# Fitting a minibinder to molybdopterin synthase

How can a small protein cover a surface that mixes aromatic rings, charged side chains and exposed backbone? Burying the rings helps, but each polar group that loses its water needs a new partner. This site, on an archaeal molybdopterin synthase catalytic subunit, poses that problem to a 65-residue minibinder. All structures and binding effects here, however plausible, are computed rather than measured.

Target sequence: MLPPGVYKKGSIDFLDIYREVITSLPREAGSVLTFIGVTKAFGLKEVKKLEMESYEELANSAIAEICKEVEEKYNVFLVRIYHLIGEFEVGEPLVFVVVVSRSRKEGLDALKEAIERYKSEPALWKKEIYLDDSYQWISHA

Starting binder: MKIVLENSKGRAVLVAYDPETGLYLVQVLKKGSSYVFWADSEELEEVIKEKKEKGYKEVWRKEDR

The two are predicted to dock like this:
Amino acid sequence: MLPPGVYKKGSIDFLDIYREVITSLPREAGSVLTFIGVTKAFGLKEVKKLEMESYEELANSAIAEICKEVEEKYNVFLVRIYHLIGEFEVGEPLVFVVVVSRSRKEGLDALKEAIERYKSEPALWKKEIYLDDSYQWISHA
Amino acid sequence: MKIVLENSKGRAVLVAYDPETGLYLVQVLKKGSSYVFWADSEELEEVIKEKKEKGYKEVWRKEDR
Repeated sequence: MLPPGVYKKGSIDFLDIYREVITSLPREAGSVLTFIGVTKAFGLKEVKKLEMESYEELANSAIAEICKEVEEKYNVFLVRIYHLIGEFEVGEPLVFVVVVSRSRKEGLDALKEAIERYKSEPALWKKEIYLDDSYQWISHA
Repeated sequence: MKIVLENSKGRAVLVAYDPETGLYLVQVLKKGSSYVFWADSEELEEVIKEKKEKGYKEVWRKEDR
């Protein structure tokens, strides 16, 4: 299974990761939860496209730490976060989060924390490019 | 231009220059949160100096994209 972290758009396929998770479930697993973040049509203005950039060493370290800590805190079997970098048109997926747990209750808590933390802790820059080709760097959070 | 500063605890400050405004977007990354503000070149210099006094080091810089 690919390590959690940042990946260039097109270098990984979220469906392949999902398939690997489903085919390797622990016997005690009762829940697989997923979140896919997509590029919105509106930020500060109407968005033409989004650019995501990272300092990969720190971003990968932060994401790995989030996954490990959330797994331990909620006693779930697996937390993985895969964040894409590159250019995205409206509607394109940019992040995949998966949680495998015994039940959905602790799985939902784990998923919520993973989502909150991937938006603020990894070293990522987000640039919104608007319909008039102006742009602005914005926070991911 | 982008800049990354990091301290020994793995905390980071991210900087991106925005040529549209002539300002820098500064993101201070903390566990469980981040906060963000805009700075001119003088304000940025003060922020960087303050962070270096707190043990941050510039670990990466990129001039163009």

Every mutation is made in the binder. Each variant is compared with the parent sequence, meaning the best design up to that point.

## 1. L14Y and V36T

Binder Leu14, on strand 2, rests against target Ala123 and Trp125, while Val36, on strand 4, meets target Ser139. What follows from L14Y with V36T?

The pair is predicted to weaken binding. The variant cannot be placed reliably, so contacts offer no explanation and neither mutation can be singled out.

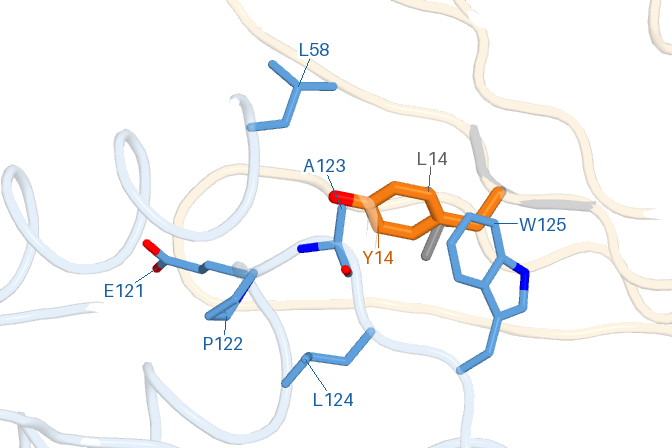
L14Y overlaid on the parent's pose, with the old side chain gray, the new one orange and target residues, including Ala123 and Trp125, blue. The close-ups each come from a single predicted structure, whose polar contacts are dashed; the text goes by what most predictions agree on, which may be fewer bonds.

## 2. D18P and S33F

Binder Asp18, on strand 2, touches target Trp137, and the backbone of loop residue Ser33 hydrogen-bonds to target Ser120. How do D18P and S33F fare?

The calculation disfavors them and yields no dependable pose. Proline lacks a backbone NH and may disturb the strand, though the bulky phenylalanine could also be responsible.

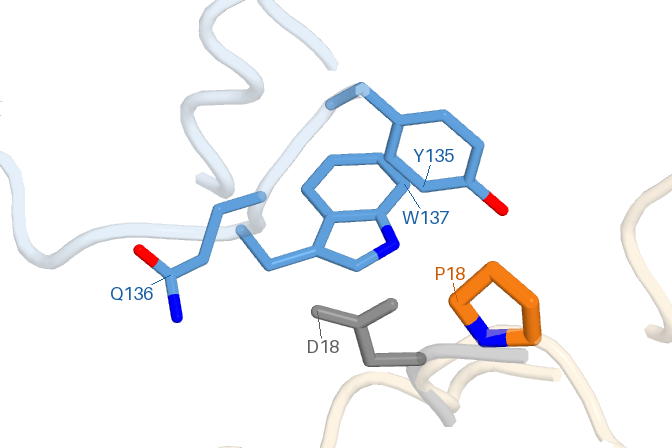
D18P overlaid on the parent's pose, beside target Tyr135, Gln136 and Trp137.

## 3. E6I

On binder strand 1, Glu6 lies against Leu58 in a target helix. What does E6I do?

Predicted binding is essentially unchanged, and the parent sequence stays. Ile6 keeps the leucine contact, while binder Lys31 gains contact with target Glu121 and binder Ser34 bonds to the backbone of target Ser120. Extra contacts evidently need not bring an advantage.

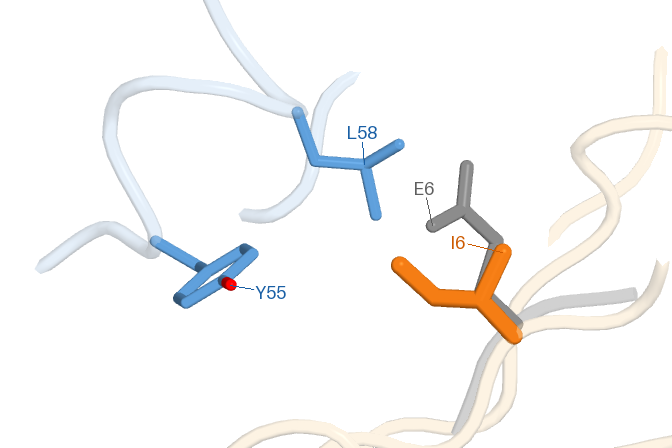
E6I beside target Tyr55 and Leu58.

## 4. D18Q

Binder Asp18 holds a short, charged side chain against target Trp137. What happens when D18Q makes it longer and neutral?

This is predicted to strengthen binding greatly, and the variant becomes the parent sequence. Gln18 hydrogen-bonds to the target backbone at Tyr135 and Trp137 and contacts Gln136 between them. Its reach and its amide, which both donates and accepts hydrogen bonds, probably suit this exposed strand.

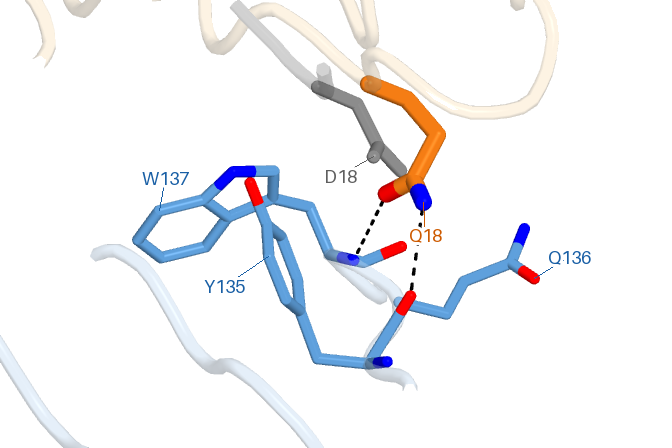
D18Q beside target Tyr135, Gln136 and Trp137.

## 5. L14W and S34N

Binder Leu14 now contacts target Ala123, Leu124 and Trp125, and loop residue Ser34 touches target Ser120. What comes of enlarging both with L14W and S34N?

The combination is strongly disfavored, with no trustworthy pose. Tryptophan may be too large for the leucine's space, but its effect cannot be separated from the asparagine's.

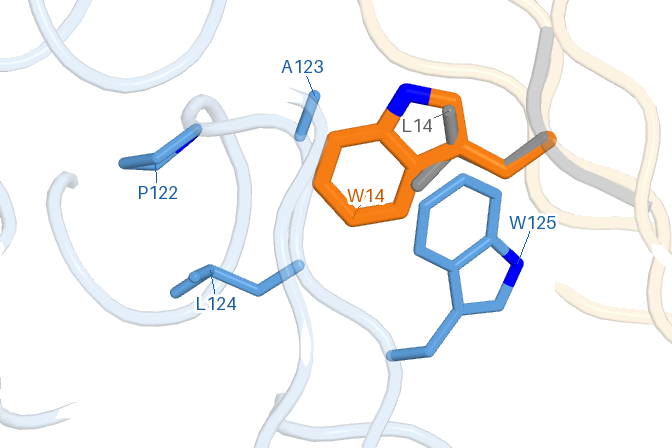
L14W overlaid on the parent's pose, near target Pro122 through Trp125.

## 6. L14D

What if L14D alone places a carboxylate where binder Leu14 meets target Ala123, Leu124 and Trp125?

Binding is predicted to weaken sharply. No reliable complex emerges, but a likely cost is trading hydrophobic contact for a charge that resists burial.

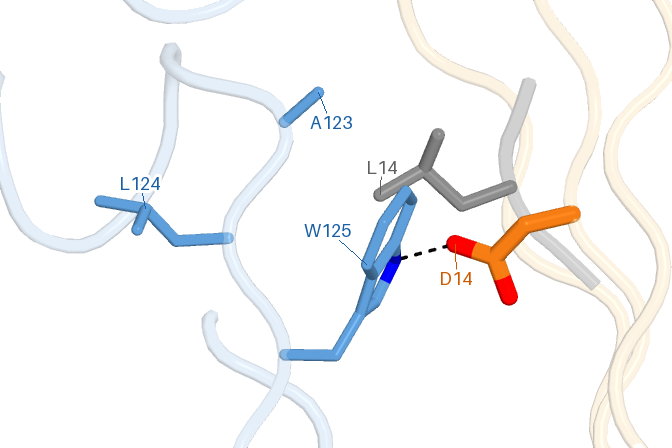
L14D beside target Ala123, Leu124 and Trp125.

## 7. Q18W

Binder Gln18 bonds to the backbone of target Tyr135 and Trp137. How does Q18W fare beside these aromatic residues?

The calculation heavily disfavors it and leaves the pose uncertain. Presumably the large, rigid indole cannot reproduce the amide's hydrogen bonds.

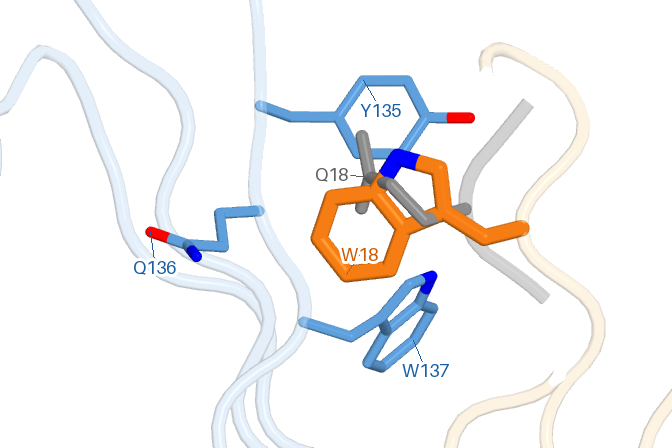
Q18W beside target Tyr135, Gln136 and Trp137.

## 8. E6I, P19Q and V59I

Binder Glu6 meets target Leu58, loop residue Pro19 grazes target Tyr135, and Val59, on strand 5, touches target Tyr55. What do E6I, P19Q and V59I do together?

They are predicted to strengthen binding, and all three enter the parent sequence. Each position keeps its partner, and binder Gln18 gains contact with target Tyr135. Fuller hydrophobic packing or a freer loop might help. E6I made little difference alone on an earlier parent, and the other two are not isolated.

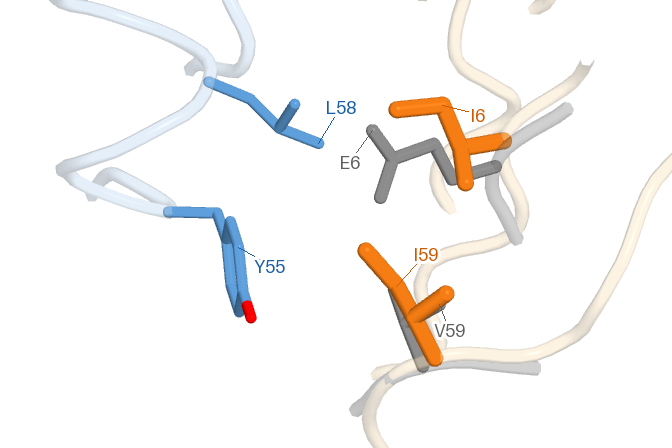
V59I and E6I beside target Tyr55 and Leu58.

## 9. Q19I and L29V

Binder Gln19 only brushes target Tyr135, while Leu29, on strand 3, leans on target Ala123. What is the effect of Q19I with L29V?

Predicted binding weakens greatly, and the variant has no well-defined placement. The shorter valine may fail to reach the alanine, or isoleucine may constrain the loop.

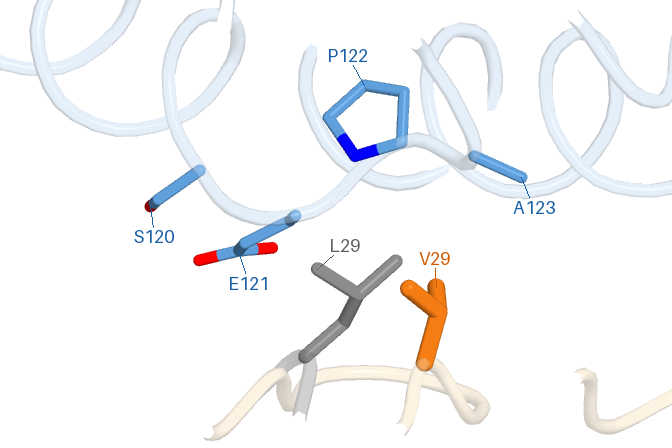
L29V near target Ser120 through Ala123.

## 10. A16V and V36A

Binder Ala16, on strand 2, touches target Trp137, and binder Val36 touches target Ser139. How does the exchange A16V with V36A turn out?

The calculation favors it, and both mutations join the parent sequence. Val16 reaches target Trp125 as well as Trp137, while Ala36 skims target Ser139 and Ala141. Binder Gln18 also settles against target Trp137, and binder Ser34 replaces Ser33 in bonding to target Ser120. Valine plausibly fills space between the tryptophans, though V36A may contribute.

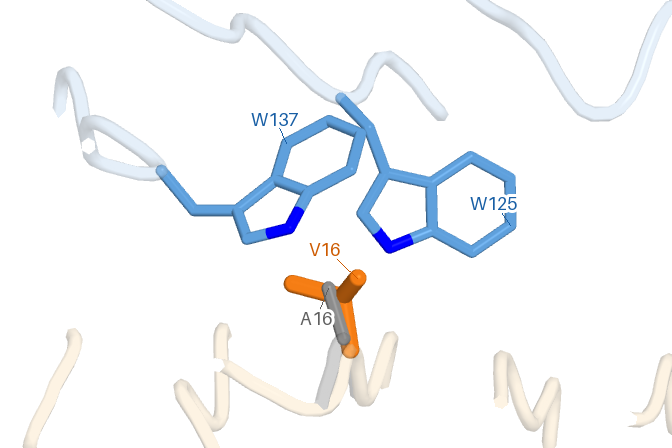
A16V beside target Trp125 and Trp137.

## 11. R11Q, Q27E and W60A

Binder Arg11 (strand 2) forms a salt bridge with target Glu65, Gln27 (strand 3) bonds to the backbone of target Leu124, and Trp60 (strand 5) contacts target Tyr55 and Trp125. What results from R11Q, Q27E and W60A?

Together they are strongly disfavored. Gln11 has no steady partner, Ala60 retains only target Tyr55, and Glu27 shifts its hydrogen bonds to target Ser139, His140 and Ala141. Those bonds apparently cannot offset the lost interactions, though each mutation's share is unknown.

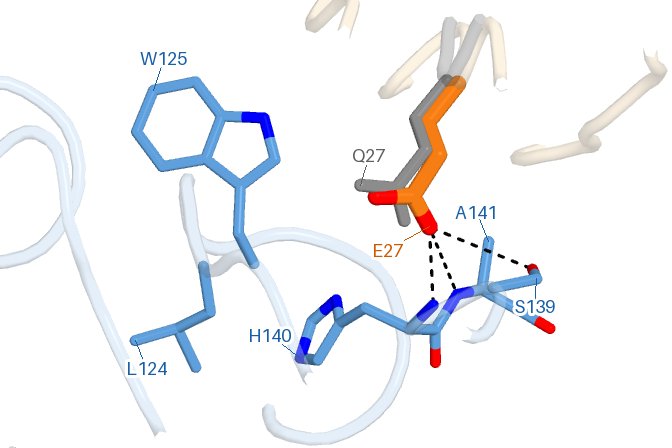
Q27E among target Leu124, Ser139, His140 and Ala141.

## 12. V16Y

Binder Val16 sits against target Trp125 and Trp137. What does V16Y do by adding a ring there?

It is predicted to weaken binding substantially. Tyr16 touches both tryptophans, but binder Leu14, Gln18 and Glu20 lose interactions with target Leu124, Trp137 and Tyr135, respectively. The ring probably displaces its neighbors.

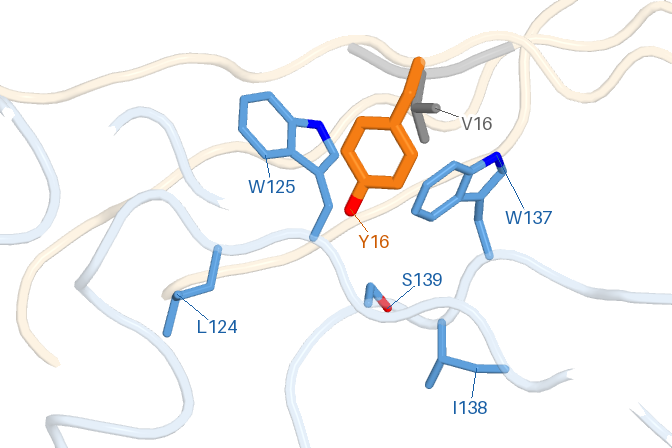
V16Y near target Leu124, Trp125 and Trp137.

## 13. Y17D and L29F

Binder Tyr17, on strand 2, bonds through its backbone to target Trp137, and binder Leu29 contacts target Ala123. Where do Y17D and L29F lead?

The calculation disfavors the pair. Asp17 keeps the backbone bond and Phe29 spreads across target Glu121, Pro122 and Ala123, but binder Gln18 loses packing with target Trp137 and binder Glu20 leaves target Tyr135. Aspartate, a poor strand former, may unsettle that segment, although the phenylalanine could share the blame.

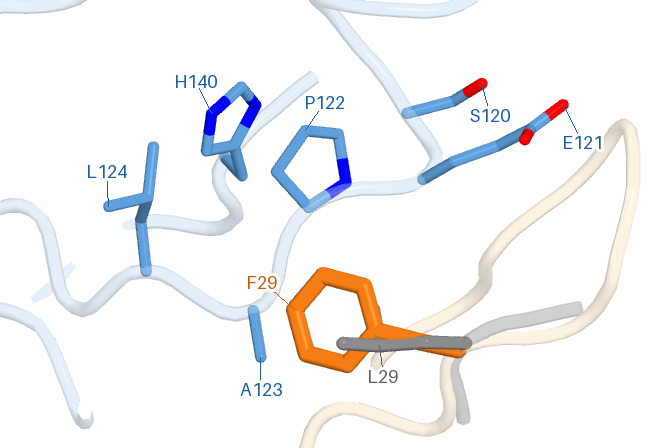
L29F near target Glu121, Pro122 and Ala123.

## 14. V15Y

Binder Val15, on strand 2, engages target Trp125 through a backbone hydrogen bond. Does V15Y matter?

Yes, a large weakening of binding is predicted. Tyr15 loses the bond and scarcely meets the tryptophan, and binder Leu14 parts from target Leu124. A new salt bridge from binder Lys62 to target Glu53 does not compensate. Valine probably helps hold the strand in its pairing geometry.

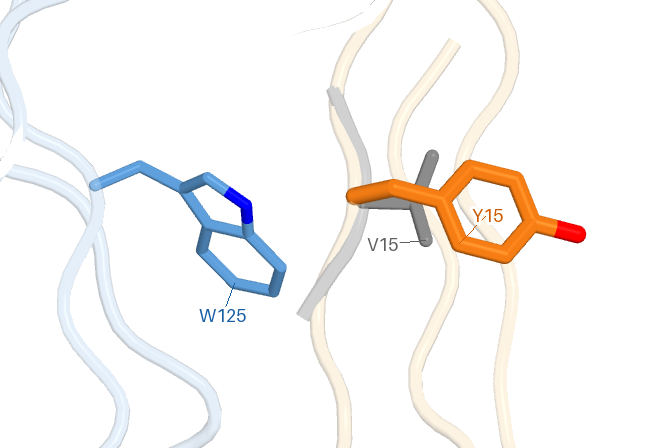
V15Y beside target Trp125.

## 15. L14Y, G32N and S34T

Binder Leu14 covers target Ala123 through Trp125. In a binder loop, the Gly32 backbone bonds to target Glu121 and Ser34 bonds to target Ser120. How do L14Y, G32N and S34T fare?

The calculation strongly disfavors them. Tyr14 trades target Leu124 for Pro122, Asn32 loses the glycine's bond, and Thr34 keeps the serine's. Binder Gln27, Leu29 and Lys31 also lose interactions, suggesting that added bulk or altered loop geometry shifts this region.

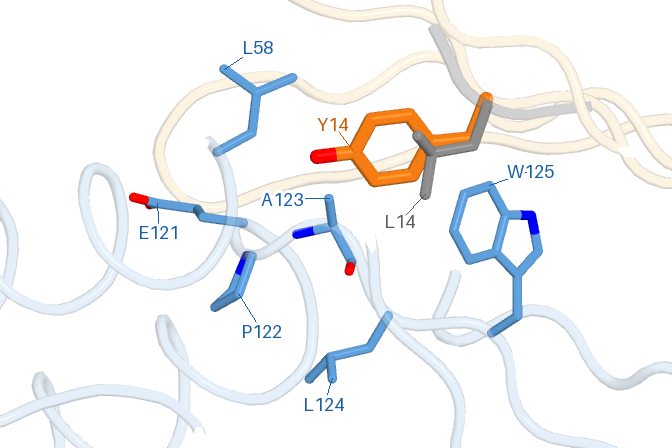
L14Y among target Leu58 and Glu121 through Trp125.

## 16. Y17I

The backbone of binder Tyr17 bonds to target Trp137. What happens when Y17I introduces a branched aliphatic side chain?

Binding is predicted to become much weaker. Ile17 contacts target Trp125 and Trp137 but loses the bond, and binder Gln19 now bonds to that Trp137 backbone. Binder Val4 and Leu14 lose contacts. The strand may have slipped along the target, even though isoleucine generally suits strands.

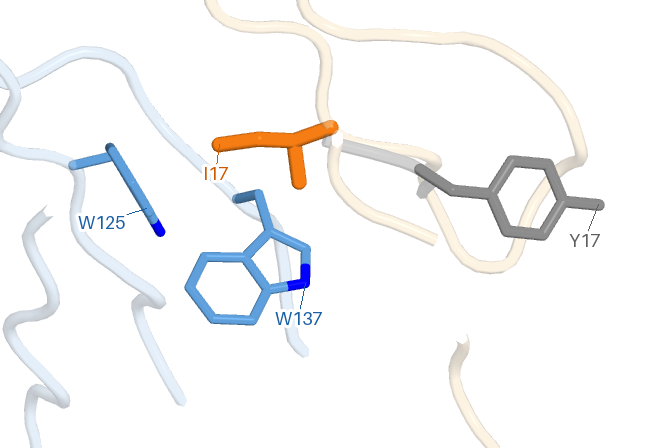
Y17I beside target Trp125 and Trp137.

## 17. V4L

Binder Val4, on strand 1, nestles against target Tyr55 and Trp125. What difference does the extra carbon of V4L make?

The mutation is heavily disfavored. Leu4 keeps the tyrosine contact but loses the tryptophan, and binder Gln27 loses its bond to target Leu124. Since both side chains are hydrophobic, size and branching are the likely cause.

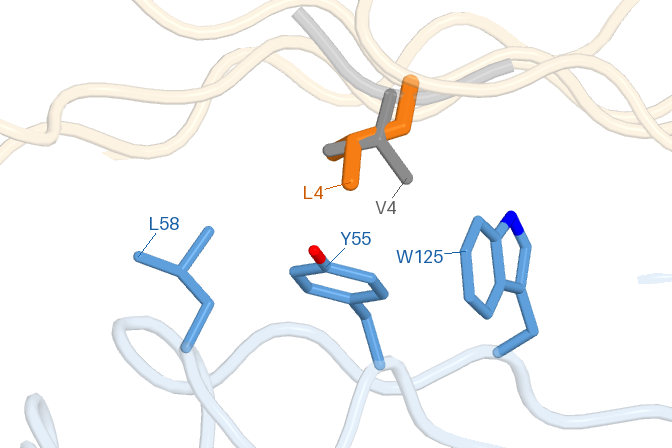
V4L among target Tyr55, Leu58 and Trp125.

## 18. V16A, W60I and D64E

Binder Val16 touches target Trp125 and Trp137, binder Trp60 touches target Tyr55 and Trp125, and binder loop residue Asp64 has no steady partner. What follows from V16A, W60I and D64E?

They are predicted to weaken binding markedly. Ala16 and Ile60 both lose target Trp125, while Glu64 only grazes target Trp137. Uncovering Trp125 is a plausible cause, though no single mutation is isolated.

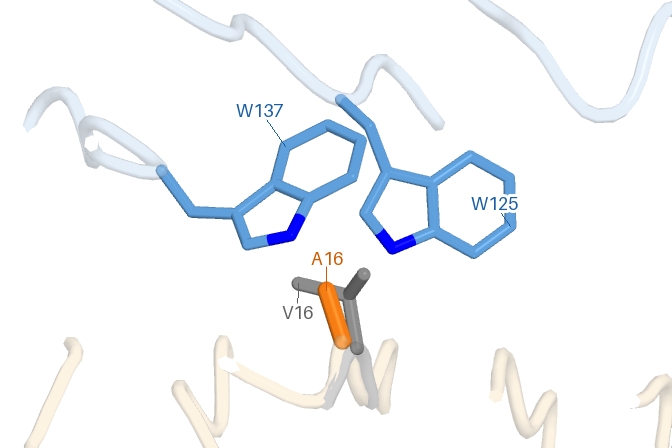
V16A beside target Trp125 and Trp137.

## What the predictions favor

The best design is variant 10, which carries E6I, A16V, D18Q, P19Q, V36A and V59I. It is strongly favored over the start, and its interface is modelled with confidence.

Final binder: MKIVLINSKGRAVLVVYQQETGLYLVQVLKKGSSYAFWADSEELEEVIKEKKEKGYKEIWRKEDR

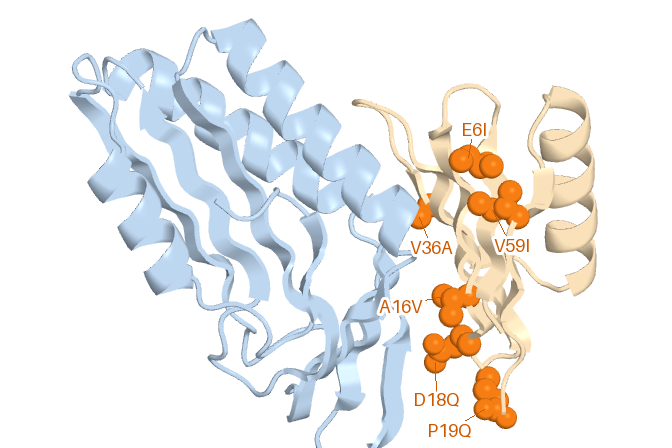
The final complex, with the target pale blue, the binder pale orange and side chains that differ from the start as orange spheres.

The predictions favor a binder strand whose backbone, at Val15 and Tyr17, pairs with target Trp125 and Trp137. Glutamine at binder position 18 extends that hydrogen bonding with a neutral amide and gives the clearest gain from a single mutation.

Around this strand, the models favor closely fitted hydrophobic side chains. Binder Val4, Leu14, Val16 and Trp60 surround target Trp125, while binder Ile6 and Ile59 cover target Leu58 and Tyr55. Binder Gln27 bonds to the target backbone, and binder Lys2, Arg11 and Lys31 pair with target Glu53, Glu65 and Glu69, although none of these polar residues is tested alone.

The calculations argue against negative charge at binder position 14, large rings at 15, 16 or 18, leucine at 4 and isoleucine at 17. Rings at 14 and smaller residues at 60 also look unfavorable, though only combined mutations test them. Overall, the favored side chains fill the space around the target's tryptophans while leaving the backbone pairing intact.